What a Binder Needs Against a Clostridial DUF370 Protein

What can a binder do with an isoleucine in the middle of a short strand, when part of what that residue offers is its own backbone? That is the opening question for this target, a DUF370 domain-containing protein from Clostridia. Every structure and every verdict below is a computed prediction of interface quality, and no experiment stands behind any of them.

Target sequence: MYLHIGRDMIVPQEEIVAIIDIDLSRKSDLTREFLQVAEVEGALQAVAKDEEPKSCIITTSKVYLSSISSATLLKRAESGKLNLF

Starting binder sequence: QSLAAALIELKFLERLVEGEPDSYSSFRKAIRGATRLFSSMAKELGESVAISFEDFVKSAIRRGRRDRSARRRILRVIKRVLRILLDELRAKQQ

Predicted structure:
């Protein structure tokens, strides 16, 4: 099962740890530091560099910045799967 | 609820993963504990956070079976996400 996160980029849903609102990176020093470390390590990828990022997709290998909102991505992922425990 | 319990659970998980996990058993415990904590915190944070855990849990456990490097990498990401969620939860409770 894959999640489409913009342009021609898809991510295996099984690798997705979390999808968060980009505003977290503007409000939280911890989130900002996390993204900075990912960038330095070459693990941060903007899906569409010329578009305003709205969400941050955190996987086990990379972090993606998408112009699709976290709410929209959540609806896409949930329509195919249940996130219940 | 909620914030105090999450802080206690997070500190326990951080000790479990603070060093390199040496055993697959400890790794499985950490993954399952983290997913419970993710689920709890994500529900309180609402639409800002989406987590897909059944497929992730199965994949993480499979990848970590014989690969210590994978176990370390996966736990590092989980720890970071947990801290992010906790920080946001603290901000929301203020």
């Amino acid at each position: 099962m894959y999640l489409h996160i913009g342009r021609d980029m898809i991510v295996p849903q099984e690798e997705i740890v979390a999808i968060i609102d980009i505003d977290l990176s503007r409000k939280s020093d911890l989130t900002r530091e996390f993204l900075q470390v990912a960038e330095v390590e070459g693990a941060l990828q903007a899906v569409a560099k010329d578009e305003e990022p709205k969400s941050c997709i955190i996987t086990t290998s990379k972090v993606y910045l998408s112009s699709i909102s976290s709410a929209t991505l959540l609806k896409r992922a949930e329509s195919g799967k249940l996130n219940l425990f | 609820q909620s914030l105090a319990a999450a802080l206690i659970e997070l500190k326990f998980l951080e000790r479990l993963v603070e060093g390199e996990p040496d055993s697959y058993s400890s790794f499985r415990k950490a993954i399952r504990g983290a997913t419970r904590l993710f689920s709890s915190m994500a529900k309180e944070l609402g639409e800002s956070v989406a987590i897909s855990f059944e497929d992730f849990v199965k994949s993480a456990i499979r990848r970590g079976r014989r690969d210590r490097s994978a176990r370390r990498r996966i736990l590092r990401v989980i720890k970071r996400v947990l801290r992010i969620l906790l920080d946001e939860l603290r901000a929301k409770q203020q």

The isoleucine is the target's I19, in the strand V17 to D21. Around it lie the acidic E14 and E15, the greasy L24, L30, F34 and L74, the polar S28 and T60, and the basic K81. How does the 94-residue starting binder meet them? Its loop pairs backbone to backbone, S48 with D21 and A50 with I19. Helix 3 sets R62 against E14 in a salt bridge and R63 against T60 in a hydrogen bond. Helix 4 lays V81 on V17 and I58, I84 on T31 and F34, and D87 on L30, with a hydrogen bond from D87 to S28. This is the first running best.

What if the loop takes a proline, A50->P, while helix 3 trades a charge for grease, R63->M? The pair is computed to be strongly unfavorable, and the running best stays. A50 pairs with the backbone of I19 and touches L74, while R63 bonds to T60; in the variant, no binding arrangement is predicted with confidence. Proline is a poor partner for backbone pairing, which may be part of the trouble.

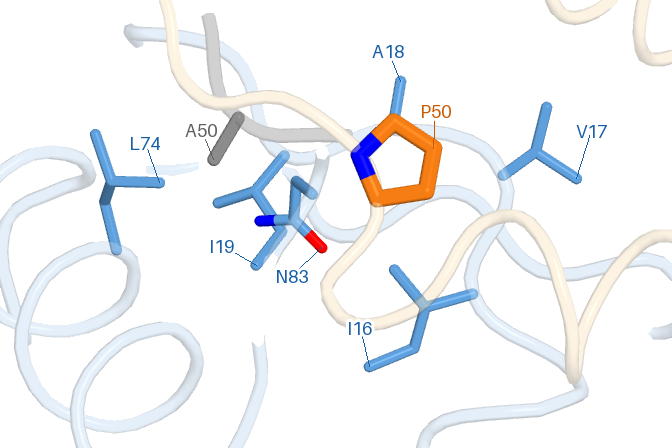
The binder mutation A50->P, with the old side chain gray, the new one orange and the target's residues, including I19 and L74, blue; the variant is laid onto the earlier design's pose. Dashes in these pictures mark polar contacts in a single prediction; only those that persist from model to model count as bonds in the text.

Now take I51->L in the loop, with D87->Y and E88->D near the end of helix 4. How do they fare together? This variant is computed to be unfavorable, so it is set aside. Before, I51 rests on A18, D87 bonds to S28 and touches L30, and E88 touches L24. Afterwards the model offers no dependable placement. D87->Y removes a negative charge beside a polar serine, a plausible cost, though the three mutations cannot be separated.

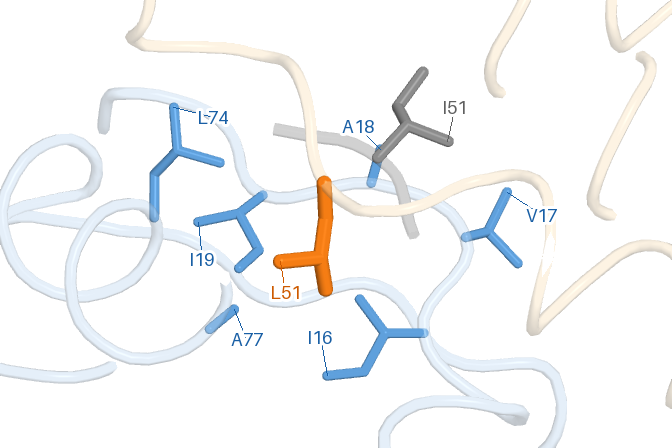
The binder mutation I51->L beside the target's V17, A18 and I19.

Can small additions matter? F56->Y adds a hydroxyl in helix 3, and A91->L adds a larger greasy side chain near the end of helix 4. Together they are computed to be favorable, and both carry forward. F56 touched V17 and T60; Y56 lies against E15, I16 and V17 and hydrogen-bonds to T60. A91 had no steady contact, whereas L91 reaches K27 and S28. The contacts of F38 with V17 and of S48 with D21 are lost. Tyrosine probably helps by being both aromatic and polar, but the pair shares the credit.

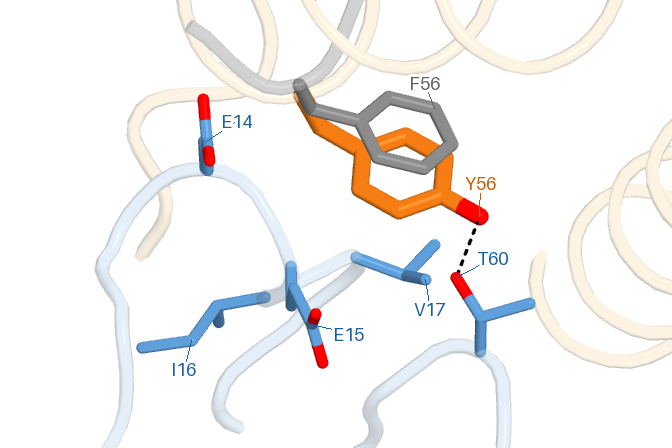
The binder mutation F56->Y among the target's E15, I16, V17 and T60.

What of four mutations at once: F38->E in helix 2, with R73->F, R76->K and V77->I in helix 4? The set is computed to be strongly unfavorable and is dropped. In the running best, F38 only grazes V17, R73 only grazes T60, R76 has no steady contact, and V77 sits on V17 and T60. With the changes, the predicted complex loses its definition. A charged E38 near greasy V17 is a likely liability, but nothing here isolates it.

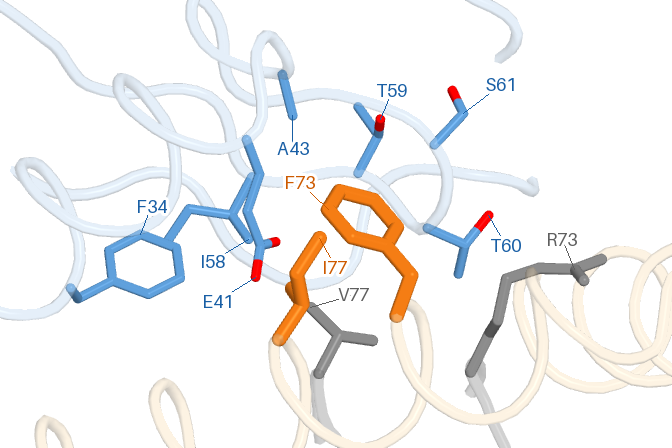
The binder mutations V77->I and R73->F near the target's I58, T59 and T60.

Suppose the new Y56 becomes charged, Y56->R, alongside S48->A in the loop and D87->R in helix 4. Does the site accept it? The variant is computed to be strongly unfavorable, and the running best holds. Y56 was touching E15, I16 and V17 and bonding to T60; D87 was bonding to S28 and resting on L30; S48 was only near I20 and D21. None of this survives in a trustworthy pose. Arginine gives up the aromatic ring, which may matter at position 56.

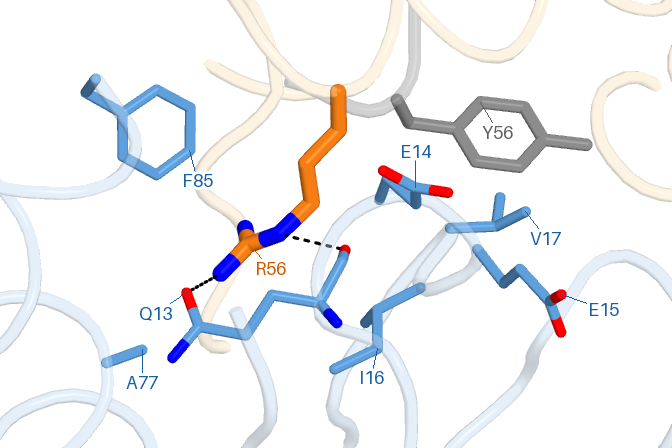
The binder mutation Y56->R beside the target's E15, I16 and V17.

How much does one carbon count at the end of helix 4? Try L91->V, with R76->E on the same helix. The two are computed to be unfavorable, and neither is kept. L91 touched K27 and S28; V91 touches nothing steadily. Residue 76 has no steady contact before or after. S48 regains its backbone bond with D21 and A50 touches I19, but R63 loses its bond to T60. Valine is shorter than leucine, so it may simply fall short.

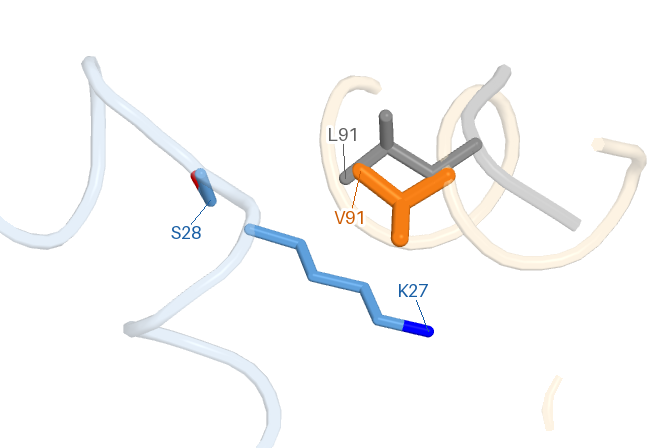
The binder mutation L91->V near the target's K27 and S28.

What happens when a greasy loop residue turns polar, I51->S, while helix 4 takes R80->D and D87->E? This variant is computed to be favorable and becomes the running best. I51 had rested on V17 and A18; the side chain of S51 now hydrogen-bonds to the backbone of V17. D80 still lies against F34, as R80 did. E87 keeps L30 but gives up the bond to S28, and A50 gains contact with I19. Serine's small polar side chain suits a strand's backbone, a reasonable inference, though the gain belongs to all three.

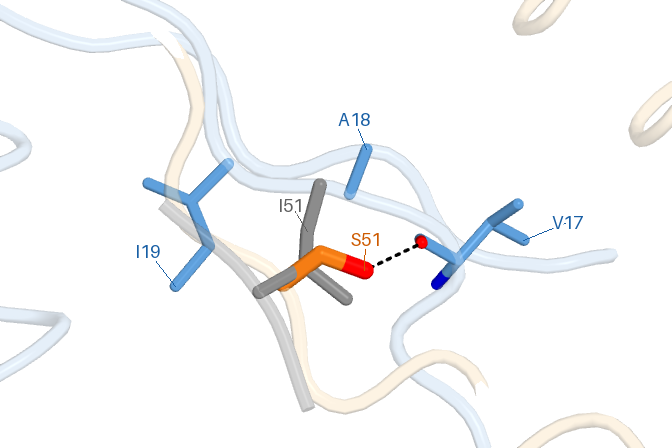
The binder mutation I51->S against the target's V17, A18 and I19.

Next, D55->H and S59->T in helix 3, with E88->D in helix 4: are these gentle swaps? They are computed to be strongly unfavorable, and the running best is unchanged. D55 made a salt bridge with K81; H55 touches E14 instead. T59 still meets E14, and D88 still meets L24. S48 gains L74 and Y56 gains packing against T60, yet A50 loses its backbone bond to I19 and its contacts there and at L74. Losing the negative charge opposite K81 probably hurts.

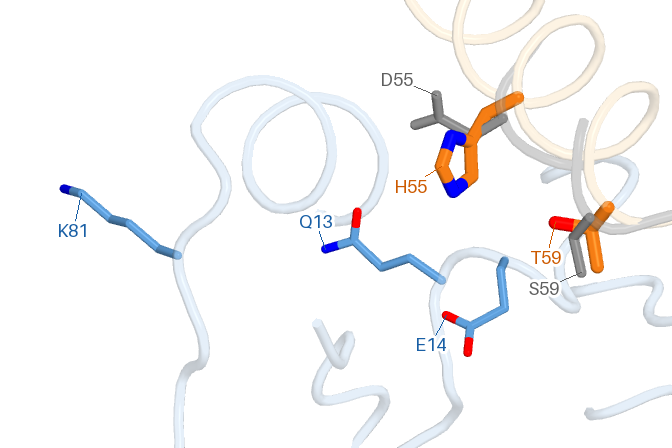
The binder mutations D55->H and S59->T near the target's E14 and K81.

Can the loop carry two lysines, A50->K and S51->K, if helix 4 also takes I84->L? The computed verdict is neutral, neither favorable nor unfavorable, and the running best stays. K50 and K51 lose the earlier contacts with I19, L74 and V17, while L84 keeps T31 and F34. F53 also leaves V17. R63 exchanges its bond to T60 for a salt bridge with E15, and E87 gains a bond to S28. Those new polar contacts may offset the losses.

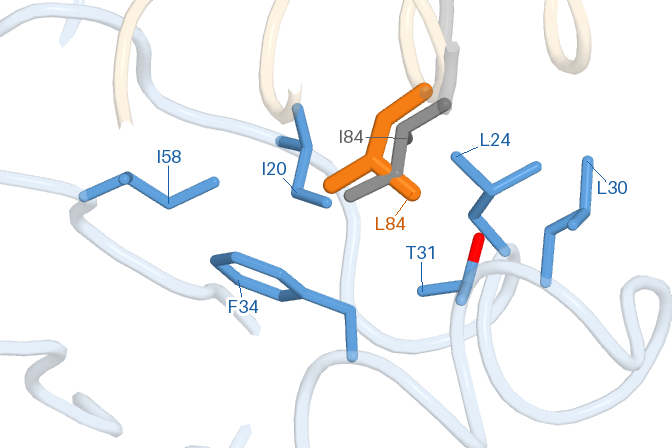
The binder mutation I84->L beside the target's T31 and F34.

What about a single hydroxyl in the loop, A50->S, plus E18->K far off in helix 1? Again the result is computed to be neutral, and nothing is carried forward. Residue 18 has no steady contact either way. S50 loses the steady contacts A50 had with I19 and L74, and S51 loses its bond to V17. Why such losses leave the prediction level, the contacts do not say.

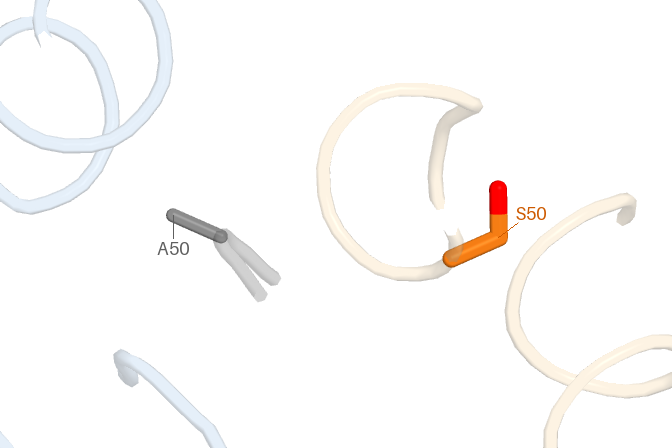
The binder mutation A50->S, with the old binder laid onto the new pose and no target residue close enough to be drawn.

Is the hydroxyl at S51 dispensable? The variant S51->A comes with I74->L and E87->D in helix 4. It is computed to be strongly unfavorable, so all three are left behind. A51 cannot replace the side-chain bond to the backbone of V17, and only grazes L74. Residue 74 still only grazes T60. D87 keeps L30 and even gains a bond to S28, but D55 swaps its salt bridge with K81 for contact with E14, and Y56 loses its bond to T60. The lost polar group at 51 is a plausible contributor.

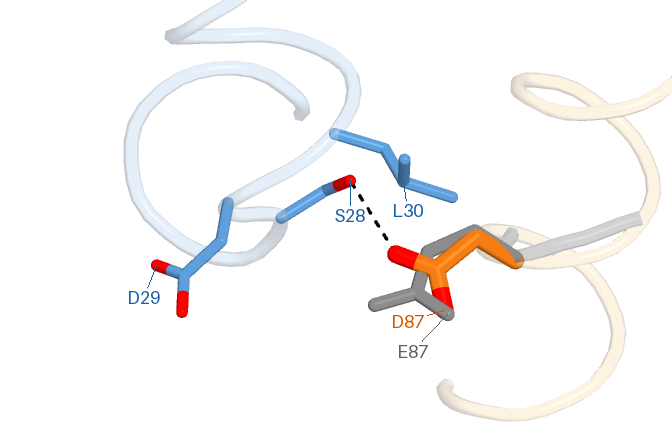
The binder mutation E87->D near the target's S28 and L30.

Will the loop take bulk? Consider A50->T and S51->Y, with R73->Y and I74->V in helix 4. Together they are computed to be strongly unfavorable, and the running best remains. The loop's bonds to I19 and V17 had been in place, while R73 and I74 only brushed T60; no reliable pose now shows any of them. Tyrosine's rigid ring may be harder to place at 51 than lysine's flexible chain.

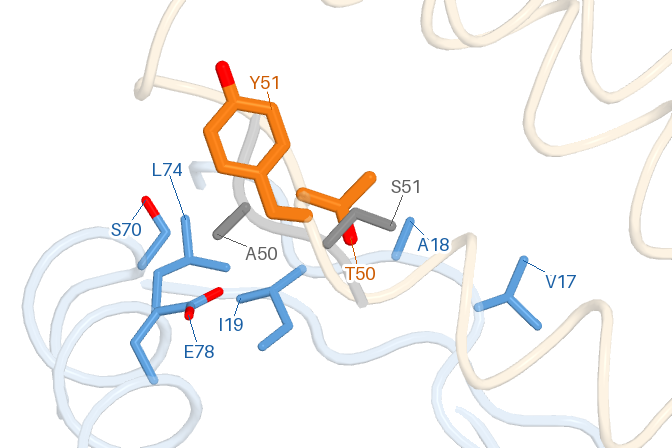
The binder mutations S51->Y and A50->T by the target's V17, I19 and L74.

What if charges are rearranged: S51->D in the loop, R62->Q in helix 3, and I74->L and E87->K in helix 4? This variant is computed to be strongly unfavorable and goes no further. S51 had bonded to the backbone of V17, R62 had paired with E14, E87 had rested on L30, and I74 had barely met T60. The model no longer commits to a pose. Neutral Q62 cannot form a salt bridge with E14, one likely loss among several.

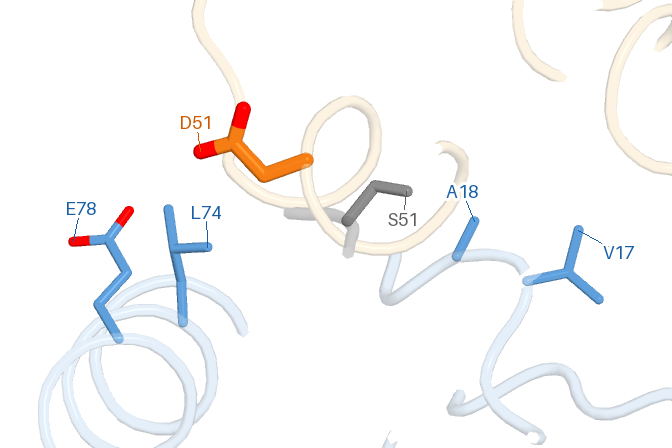
The binder mutation S51->D near the target's V17, A18 and L74, with the variant laid onto the earlier design's pose.

Could valine stand in for aromatic rings? F53->V and Y56->V test helix 3, with A50->E in the loop. The set is computed to be strongly unfavorable, and the running best stands. The whole pose shifts. V53 loses V17; V56 keeps V17 but loses E15, I16 and the bond to T60; E50 merely grazes G80. I74 gains T60, while S51 loses V17, D55 loses K81 and E88 loses L24. Valine is smaller than either ring and has no polar group, so it probably leaves contacts unfilled.

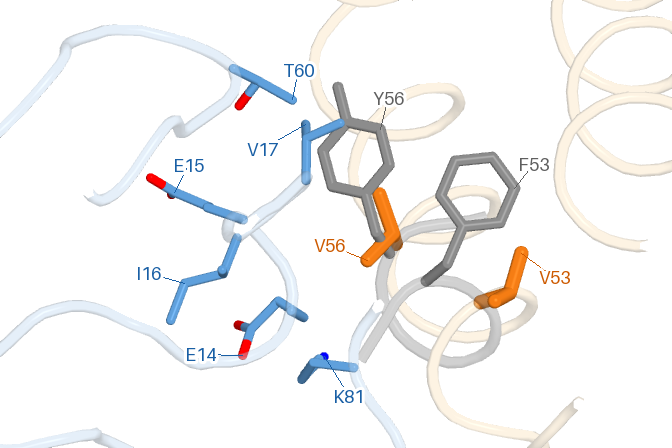
The binder mutations Y56->V and F53->V near the target's E15, I16, V17 and T60.

Which matters among S59->T and R62->I in helix 3 and I84->M in helix 4? As a set they are computed to be strongly unfavorable, and none is adopted. T59 still touches E14, and M84 still touches T31 and F34. I62, however, loses the salt bridge with E14, and R63 loses its bond to T60. An uncharged side chain opposite E14 is the likeliest weakness, though not a proven one.

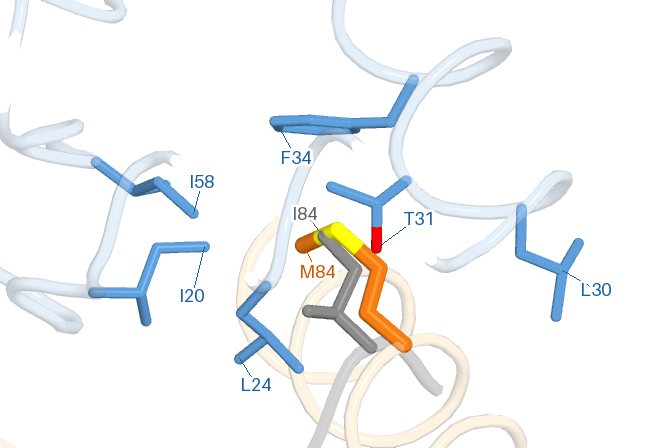
The binder mutation I84->M beside the target's T31 and F34.

Now the loop and the start of helix 3 change together: S48->I, A50->S, S52->D and D55->L. What follows? The variant is computed to be favorable, and all four mutations carry forward. I48 pairs with the backbone of D21 and rests on L24, where S48 had no steady contact. S50 keeps the backbone bond to I19 and touches L74. D52 takes over the salt bridge with K81 that D55 had made, and L55 lies against Q13 and E14. F38 gains A18; L91 loses K27. Keeping a negative charge for K81 may be what lets 55 turn greasy.

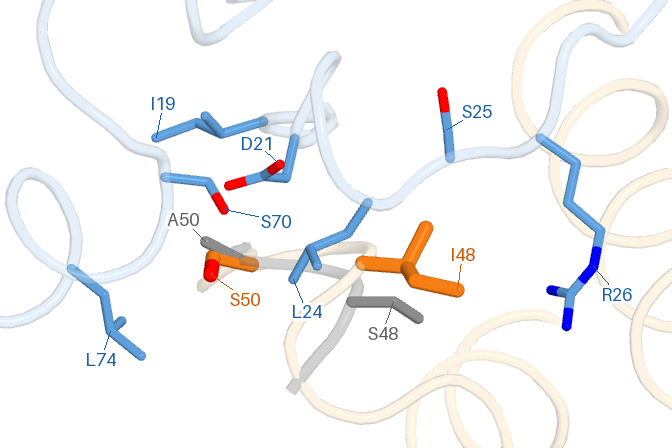
The binder mutations A50->S and S48->I near the target's I19, D21, L24 and L74.

Can those new residues be pushed further, with I48->Y and D52->P in the loop? The pair is computed to be unfavorable, and the running best is retained. Y48 keeps the backbone bond to D21 but rests on D21 rather than L24. P52 touches Q13 and I16 but loses the salt bridge with K81, and L55 loses Q13. Proline has no charge to offer K81, a probable cost.

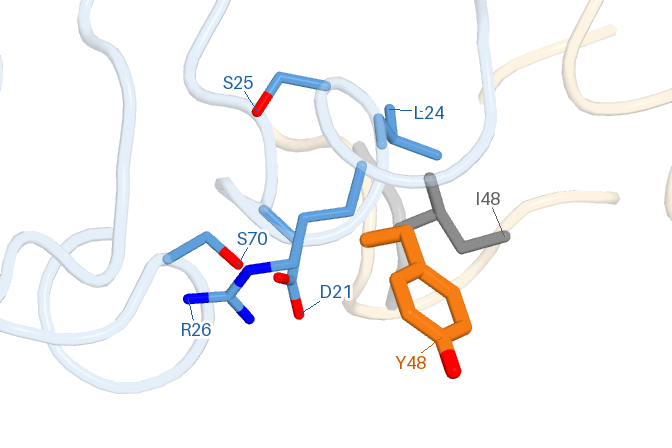
The binder mutation I48->Y by the target's D21 and L24.

Which design stands at the end? It is the one carrying F56->Y, A91->L, I51->S, R80->D, D87->E, S48->I, A50->S, S52->D and D55->L, and it is computed to be far more favorable than the start.

Final binder sequence: QSLAAALIELKFLERLVEGEPDSYSSFRKAIRGATRLFSSMAKELGEIVSSDFELYVKSAIRRGRRDRSARRRILRVIKDVLRILLEELRLKQQ

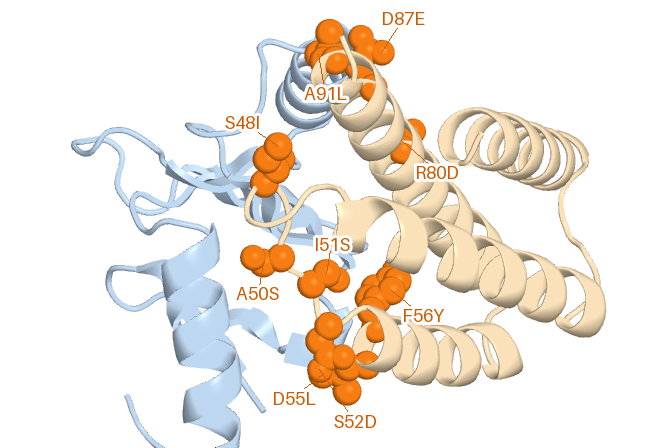
The whole final complex, with the target pale blue, the binder pale orange, and the side chains that differ from the start shown as orange spheres.

So what does this target want from a binder? The predictions favor a loop that pairs with the strand: backbone bonds from 48 to D21 and from 50 to I19, and a small polar serine at 51 for the backbone of V17. A greasy isoleucine at 48 suits L24, and an aspartate at 52 suits K81. In helix 3, they favor aromatic rings at 53 and 56, the latter a tyrosine that also bonds to T60, and arginines at 62 and 63 facing E14, E15 and T60. In helix 4, they favor greasy V77, V81 and I84 over V17, I58, T31 and F34, an acid at 87 near L30, and leucine at 91 near R26 and S28.

What is best avoided? Proline at 50 or 52, a rigid ring or an acid at 51, a positive charge at 87, and the loss of charge at 62 all appear only in unfavorable variants. Yet mutations always came in groups, so each of these is a leaning, not a law. Lysines at 50 and 51 came out neutral, and serine at 50 was neutral in one setting and part of a gain in another. The company a mutation keeps may matter as much as the mutation itself.